The target is the small ribosomal subunit protein uS5 from Bacteria.

Target sequence, numbered from its first residue: MSAINPSELDLQEETVIKINRTAKVTSRGKRFRFSALVAIGDAKGHIGIGLGKSNEVISAIQKGKDIARRNIVKIPVINGTVPHKIIGKHGASRVIIKPASPGTGIIAGGGVRAVMEQVGIHNVLTKRYGSKNSSNMVFATLNGLLNLKDAVAIANKRGIRIGEVFS

Starting nanobody, numbered sequentially rather than by an antibody scheme: QVQLQESGGGLVQAGGSLRLSCAASGTDVSINNMGWYRQAPGKEREFVAAIKRSGGTNYADSVKGRFTISRDNAKNTVYLQMNSLKPEDTAVYYCAVLVTNPGGRRFPVYWGQGTQVTVSS

Here is the predicted structure of the unmutated complex.
């Protein structure tokens, strides 16, 4: 209903996951364009992802930051992990995300790790399938996290207590 | 358009001091991690100092205690105060905008033009 107000969150320093430079051929020659994939979170269940684009690298990063802040969502992080297994998809990419016990750490490659760190998931098992494109992997991860059911929502749907969701 | 303009370099005797300035336009130094790097002739560019958006600072071991990074947000400028200069500090000094990557390391993504510092014996 209401958008999450980023100024009410204690946001961490952003992570710049990937910077891409592309050349666009115009009638006047080659021009460079930049994109910057940015993750921002509070390590307390809030995460935003932004893909900024500009003719200058610093401007692309700033746009990515701004987009990420505007699109912050809440993820049901439980005790530093996810409440259940989920598969996230985006384009030709899939990311399997599984709960893990304390001490496991984040078992993930670059972009996926950055998302987990920003959202506050410290223990998680992931596996990547399909296209290894950083953008696709990051958005596949976000899509998976968005489909997580929190313990309260699962308990209400089943008519059971929150503690029983994890059994 | 983002620009970083370094100034304040020059020739100085060993033991002397210089203050480098990095004036930014098109971006705010207050919302970025900023750093200084240097490149001596025939060597790779090396880290000197950084100031985090939060205000925390880091220094290369070779300059700790002698160099101080700071910024003035109102002037949109980053400074490097260099004291007790040595001949081995001779280099072109570059201001940079830094970002944090997924490994947690900070690295430069944009450079200024550089300013020459020459320390004579």
């Amino acid at each position: 209903m209401s958008a999450i107000n980023p100024s009410e969150l204690d946001l961490q320093e952003e992570t710049v996951i990937k910077i891409n430079r592309t050349a666009k051929v115009t009638s006047r020659g080659k021009r460079f364009r930049f994109s910057a994939l940015v993750a921002i979170g509070d390590a307390k269940g809030h995460i935003g992802i932004g893909l900024g684009k500009s003719n200058e690298v610093i401007s692309a990063i700033q746009k990515g930051k701004d987009i990420a802040r505007r699109n912050i969502v809440k993820i049901p992080v439980i005790n530093g992990t996810v409440p259940h297994k989920i598969i996230g998809k985006h384009g030709a990419s899939r990311v399997i995300i599984k709960p893990a016990s304390p001490g496991t750490g984040i078992i993930a490659g670059g972009g996926v790790r950055a998302v987990m760190e920003q959202v506050g998931i410290h223990n998680v098992l992931t596996k990547r399938y399909g296209s290894k494109n950083s953008s696709n992997m990051v958005f596949a991860t976000l899509n998976g996290l968005l489909n997580l059911k929190d313990a309260v929502a699962i308990a209400n749907k089943r008519g059971i207590r929150i503690g029983e969701v994890f059994s | 358009q983002v620009q970083l303009q370094e100034s304040g370099g020059g020739l100085v005797q060993a033991g002397g001091s210089l203050r480098l300035s990095c004036a930014a336009s098109g971006t705010d130094v207050s919302i970025n991690n900023m750093g200084w790097y240097r490149q001596a002739p025939g060597k790779e560019r090396e880290f000197v100092a950084a100031i985090k958006r939060s205000g925390g600072t880091n220094y290369a071991d070779s300059v700790k205690g002698r160099f101080t990074i700071s910024r003035d947000n109102a002037k949109n400028t980053v400074y490097l105060q260099m004291n007790s200069l040595k001949p081995e500090d001779t280099a072109v000094y570059y201001c940079a905008v830094l970002v944090t990557n997924p490994g947690g390391r900070r690295f430069p993504v944009y450079w200024g033009q550089g300013t020459q510092v020459t320390v004579s014996s």

Every structure and every outcome below is computed: each is a structure prediction model's view of the interface, not a laboratory measurement.

## Candidate 1: positions 32 and 110

This candidate carries two mutations, N to I at position 32 in CDR1 and Y to F at position 110 in CDR3. Together they are expected to make a weaker binder than the starting design, which remains the running best. N32 has no steady contact with the target, and I32 only grazes the target's Q62. Y110 lies against the target's I58; F110 keeps that contact and adds V57. The contacts therefore don't explain the predicted loss, and the pair can't be separated.

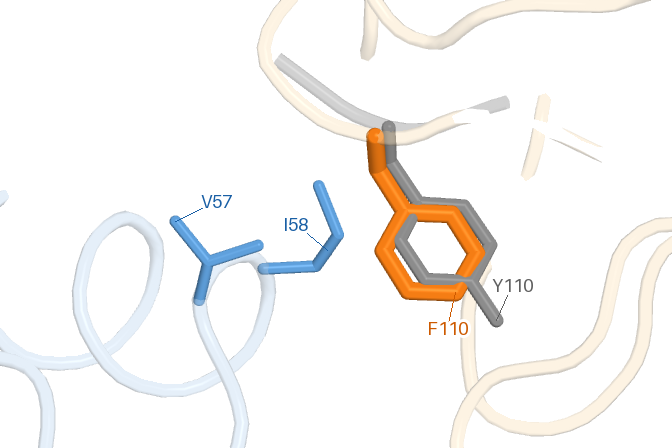
Close-up of Y to F at position 110, with the old side chain in gray, the new one in orange, and the target's V57 and I58 in blue. Dashes in these pictures mark polar contacts in a single prediction; the description keeps to bonds found in a majority of the models.

## Candidate 2: positions 99 and 106

Both mutations fall in CDR3: V to I at position 99 and R to P at position 106. The pair is strongly disfavored by the calculation, so neither is kept. In the running best, V99 rests on the target's V16, and R106 forms a salt bridge with the target's E13. With both changed, the model no longer places the binder with confidence, so no new contacts can be read. Proline carries no charge to offer E13, which may contribute, but V99I could matter too.

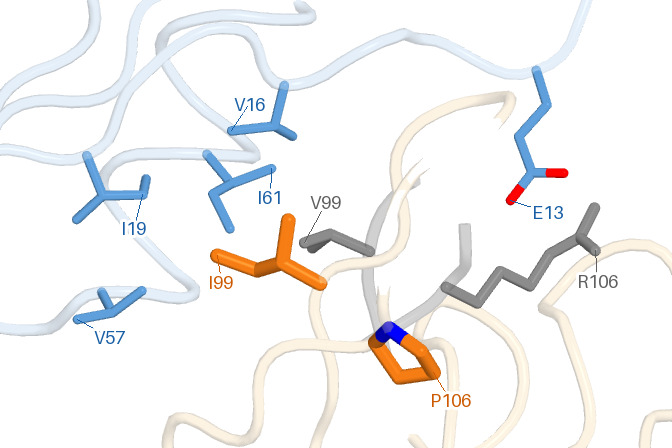
Close-up of V to I at position 99 and R to P at position 106, with the target's E13, V16, I19, V57 and I61.

## Candidate 3: position 100

The mutation is T to P at position 100, in CDR3. It is predicted to destabilize the complex severely, and the running best stands. T100 makes an H-bond to the target's E13, and its backbone pairs with the backbone of V16 on a target strand. With P100 the modelled interface is too uncertain to interpret. A likely reason is that proline is rigid and less able to bond through its backbone, a poor match for a position that relies on backbone pairing.

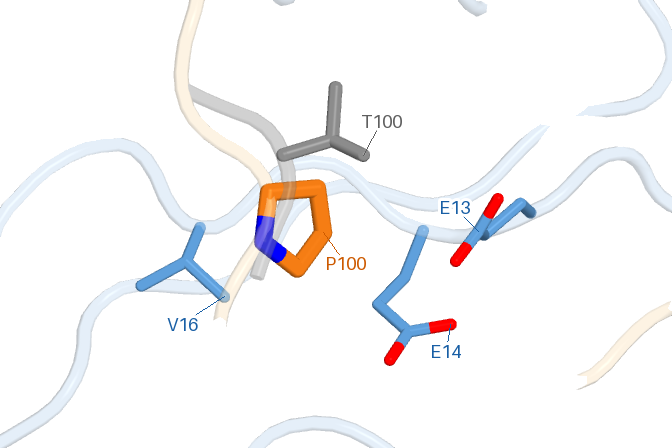
Close-up of T to P at position 100, with the target's E13, E14 and V16.

## Candidate 4: position 32

Here N becomes F at position 32, in CDR1, with Y110 still in place. The candidate is expected to be a stronger binder and becomes the running best. N32 has no steady partner, whereas F32 settles against the target's I58. Its neighbor I31 also comes to rest on the target's Q62. The predicted gain probably reflects a large aromatic side chain covering a greasy part of the target that asparagine leaves alone.

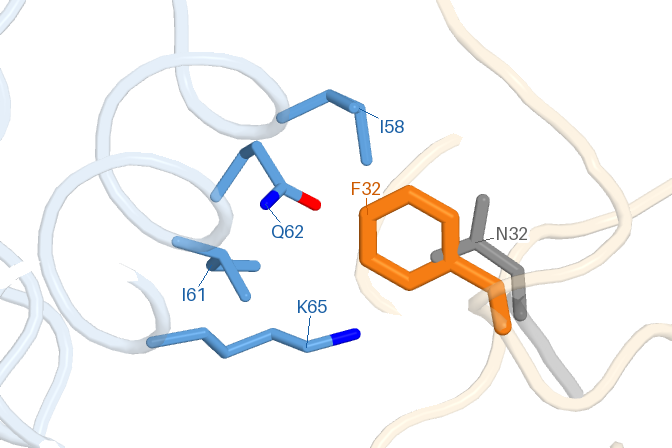
Close-up of N to F at position 32, with the target's I58, I61, Q62 and K65.

## Candidate 5: position 54

S to G at position 54, in CDR2, is the only mutation. The calculation sees no real difference, and S54 stays in the running best. Neither serine nor glycine holds a steady contact with the target, which fits a neutral result. Elsewhere, the binder's V109 picks up a contact with the target's I61, without any predicted benefit overall.

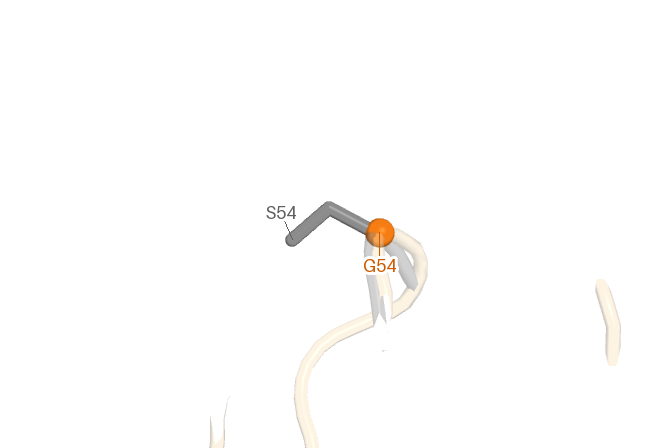
Close-up of S to G at position 54, where no target residue is close enough to be drawn.

## Candidate 6: position 53

This candidate changes R to S at position 53, in CDR2. It is predicted neither to stabilize nor to destabilize the complex noticeably, so R53 is retained. The arginine forms a salt bridge with the target's E14 but also sits near the target's K65, which carries the same charge. S53 has no steady contact. Perhaps the attraction and the repulsion roughly cancel, so that losing both costs little.

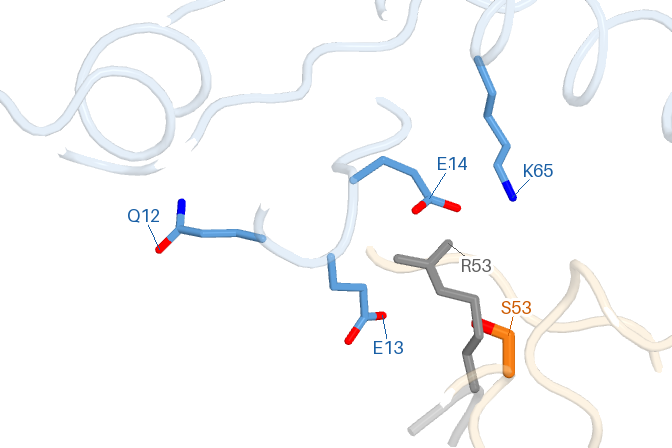
Close-up of R to S at position 53, with the target's Q12, E13, E14 and K65.

## Candidate 7: position 53

Next at position 53 is R to L. Again the calculation favors neither version, and the running best keeps its arginine. The salt bridge with the target's E14 goes, as does the crowding of like charges near K65, while L53 leans on the target's E13. A greasy side chain has little to gain from a charged glutamate, which may be why the new contact brings no predicted advantage.

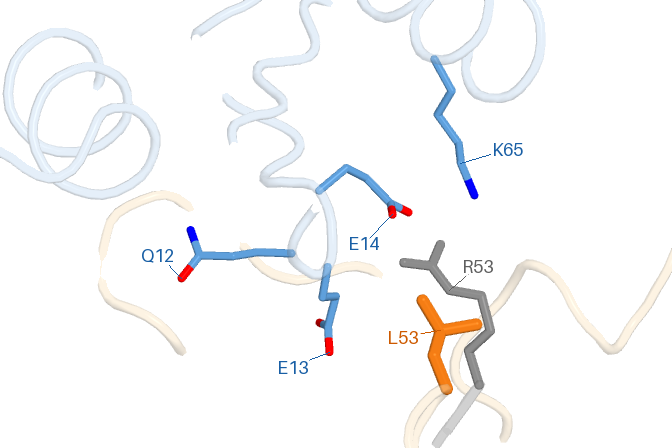
Close-up of R to L at position 53, with the target's Q12, E13, E14 and K65.

## Candidate 8: position 32

The mutation is F to V at position 32, in CDR1, replacing the phenylalanine now in the running best. It is expected to be a far weaker binder, so F32 stays. That phenylalanine lies against the target's I58. With V32 the model loses confidence in where the binder sits, and no replacement contact can be named. Valine is also hydrophobic, but it is much smaller and not aromatic, so it probably covers too little of this surface.

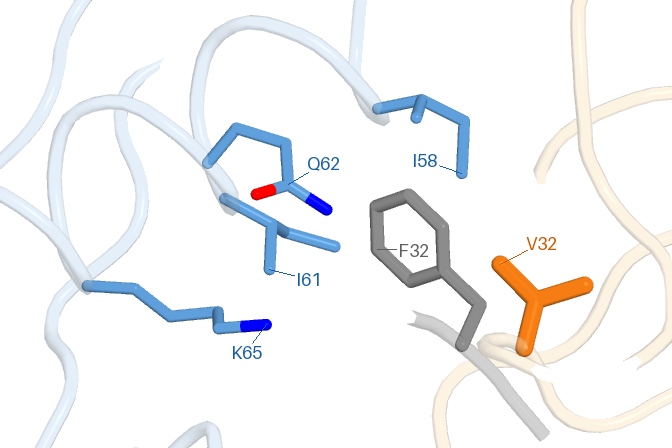
Close-up of F to V at position 32, with the target's I58, I61, Q62 and K65.

## Candidate 9: position 101

N to W at position 101, in CDR3, is tried alone. The predicted binding is essentially unchanged, and N101 remains. The asparagine only skims the target's T15 and V16, while W101 spreads over V16, I17 and I19. The binder's V2 also gains a contact with the target's E56, and the backbone of G103 gains an H-bond to E117. Nothing in these contacts explains why so many additions yield no predicted improvement.

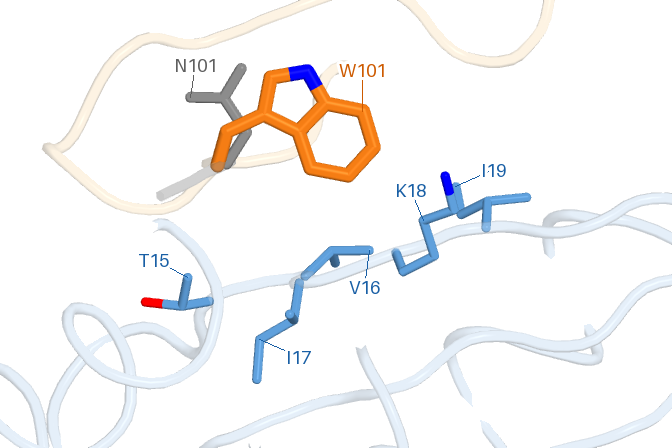
Close-up of N to W at position 101, with the target's T15, V16, I17, K18 and I19.

## Candidate 10: position 31

At position 31, in CDR1, I becomes G. This mutation is favored by the calculation and enters the running best alongside F32. I31 rests its side chain on the target's Q62 and makes a backbone H-bond to K65. G31 gives up the first contact and keeps the second, while the binder's V109 gains one with the target's I61. An oily side chain against polar Q62 may have been worth little, so the backbone bond could be what counts here.

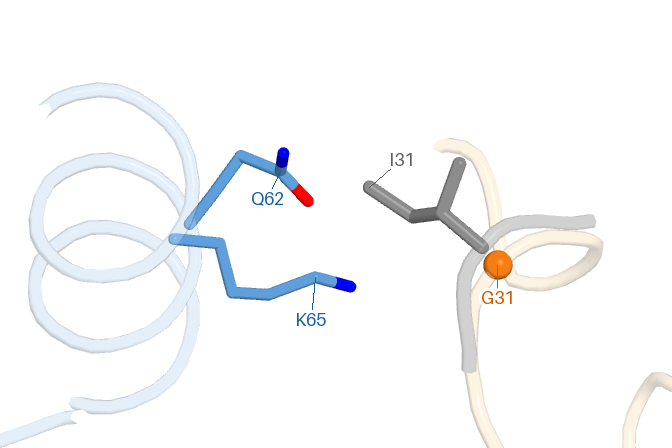
Close-up of I to G at position 31, with the target's Q62 and K65.

## Candidate 11: position 52

K to R at position 52, in CDR2, exchanges one positively charged side chain for another. The outcome is a predicted tie, and K52 is kept. The lysine makes only slight contact with the target's E13, whereas R52 forms a salt bridge with it. Since both residues carry the same charge, the lysine may already supply much of the attraction to this acidic spot.

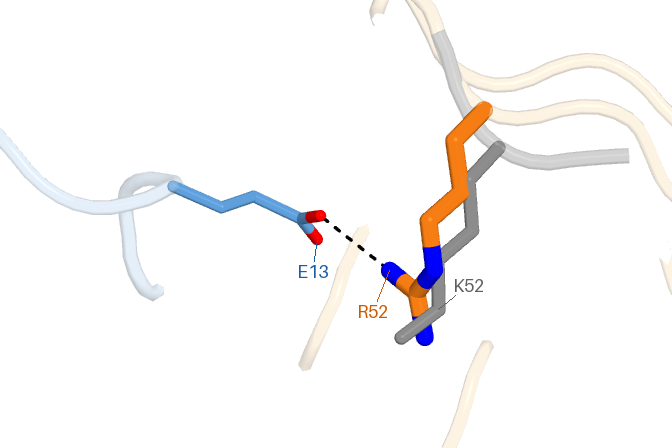
Close-up of K to R at position 52, with the target's E13.

## Candidate 12: positions 99 and 101

Two CDR3 mutations arrive together: V to M at position 99 and N to Y at position 101. The combination is predicted to destabilize the complex and is not adopted. M99 keeps valine's contacts with the target's V16 and I61, and Y101 still only brushes the target, at T15, V16 and I19. Backbone H-bonds appear from Q1 to E56 and from G103 to E117, as does a salt bridge from R106 to E13. Against that, G31 loses its backbone H-bond to K65 and V109 its contact with I61. Those losses may outweigh the gains, but neither mutation can be singled out.

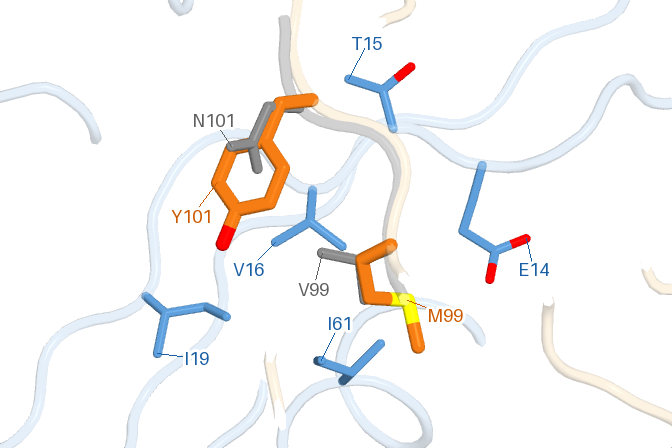
Close-up of V to M at position 99 and N to Y at position 101, with the target's E14, T15, V16, I19 and I61.

## Candidate 13: position 53

R to E at position 53 reverses the charge on this CDR2 residue. Even so, the calculation finds it about level with the running best, which is left as it was. R53 touches the target's E13, forms a salt bridge with E14 and sits near the like-charged K65. E53 instead lies close to E14, another negative charge, while the binder's K52 forms a salt bridge with E13. That new bridge may offset the poorer charge match.

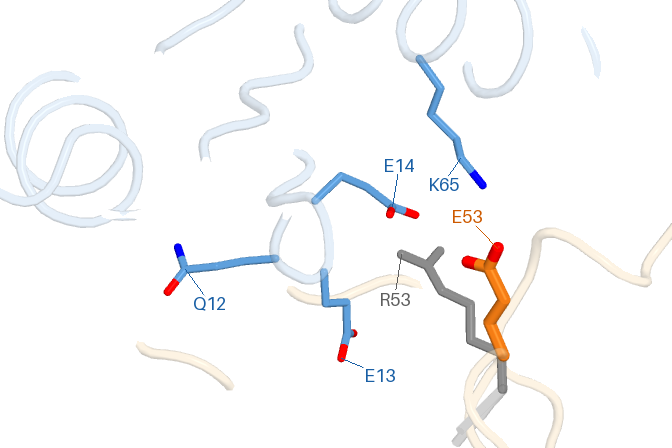
Close-up of R to E at position 53, with the target's Q12, E13, E14 and K65.

## Candidate 14: positions 100 and 109

Both mutations are in CDR3, T to K at position 100 and V to M at position 109. As a pair they are expected to bind more weakly, and the running best is unchanged. K100 keeps the backbone pairing with the target's V16, but its side chain bonds to the backbone of E13 and lies along E13 and T15. M109 stays on I19 and trades I61 for V57. R53 gains an H-bond to the backbone of Q12, and R106 a salt bridge with E13, while P102 loses A114. The contacts, with gains and losses on both sides, don't settle the cause.

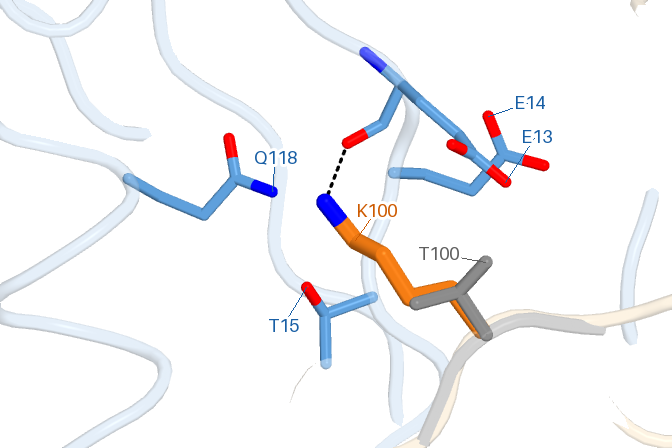
Close-up of T to K at position 100, with the target's E13, E14, T15 and Q118.

## Candidate 15: positions 53 and 107

The mutations are R to S at position 53, in CDR2, and F to V at position 107, in CDR3. Together they are predicted to stabilize the complex, and both enter the running best. S53 gives up arginine's contacts with the target's E13 and E14 and its closeness to K65. Position 107 has no steady target contact before or after, and V109 loses I61. The contacts don't explain the predicted gain. R to S alone was neutral in an earlier background, which points toward F107V or the combination without proving either.

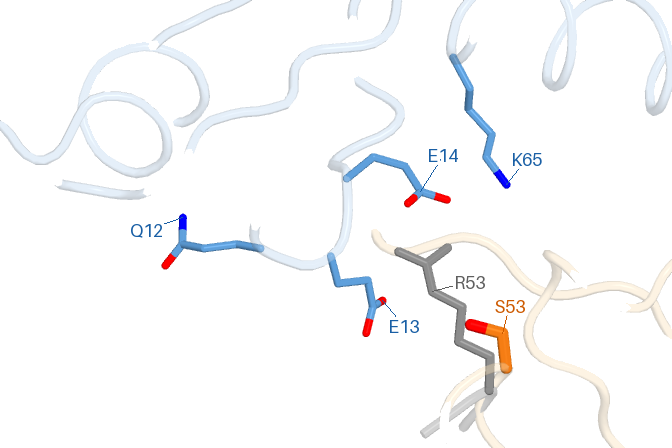
Close-up of R to S at position 53, with the target's Q12, E13, E14 and K65.

## The overall best

The last candidate is the overall best, carrying I31G, N32F, R53S and F107V. It is predicted to be a far stronger binder than the starting design, with a confidently modelled interface.

Final nanobody sequence: QVQLQESGGGLVQAGGSLRLSCAASGTDVSGFNMGWYRQAPGKEREFVAAIKSSGGTNYADSVKGRFTISRDNAKNTVYLQMNSLKPEDTAVYYCAVLVTNPGGRRVPVYWGQGTQVTVSS

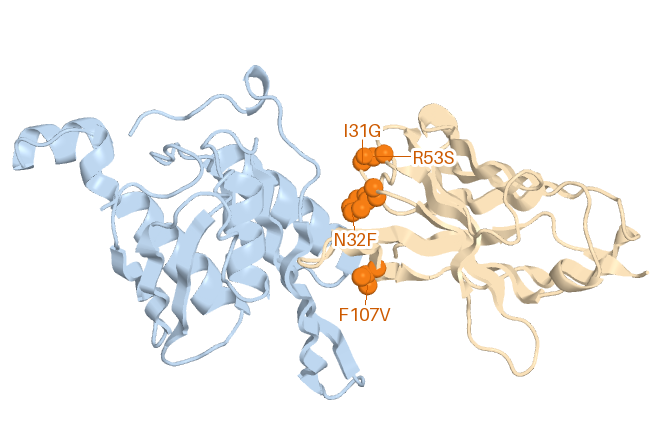
The whole final complex, with the target in pale blue, the binder in pale orange, and the side chains that differ from the start as orange spheres.

## What this target wants from a binder

The predictions favor a hydrophobic core edged by a few polar bonds. On the binder, F32 covers the target's I58, I61 and Q62, with T27, V97 and Y110 also on I58. Position 32 appears to need a large aromatic: valine alone fared far worse there, and isoleucine did poorly in a pair. In CDR3, V99 meets V16 and I61, V109 meets I19, and P102 sits among T15, I17, G110 and A114. Larger side chains at 99 and 109 appeared only in losing pairs, so caution there is reasonable but unproven.

The polar edge relies on N33 and T100 bonding to the target's E13, T100's backbone pairing with V16, and the backbones of V2 and G31 bonding to E56 and K65. Proline at 100 is best avoided, and glycine at 31 suits a position where the backbone seems to do the work.

Position 53 is tolerant: serine, leucine and glutamate alone all matched arginine in the predictions, so a salt bridge there does not look essential. Extra contact is no guarantee either, as tryptophan at 101 shows. The predicted benefit seen with valine at 107 came alongside a second mutation and is worth testing alone.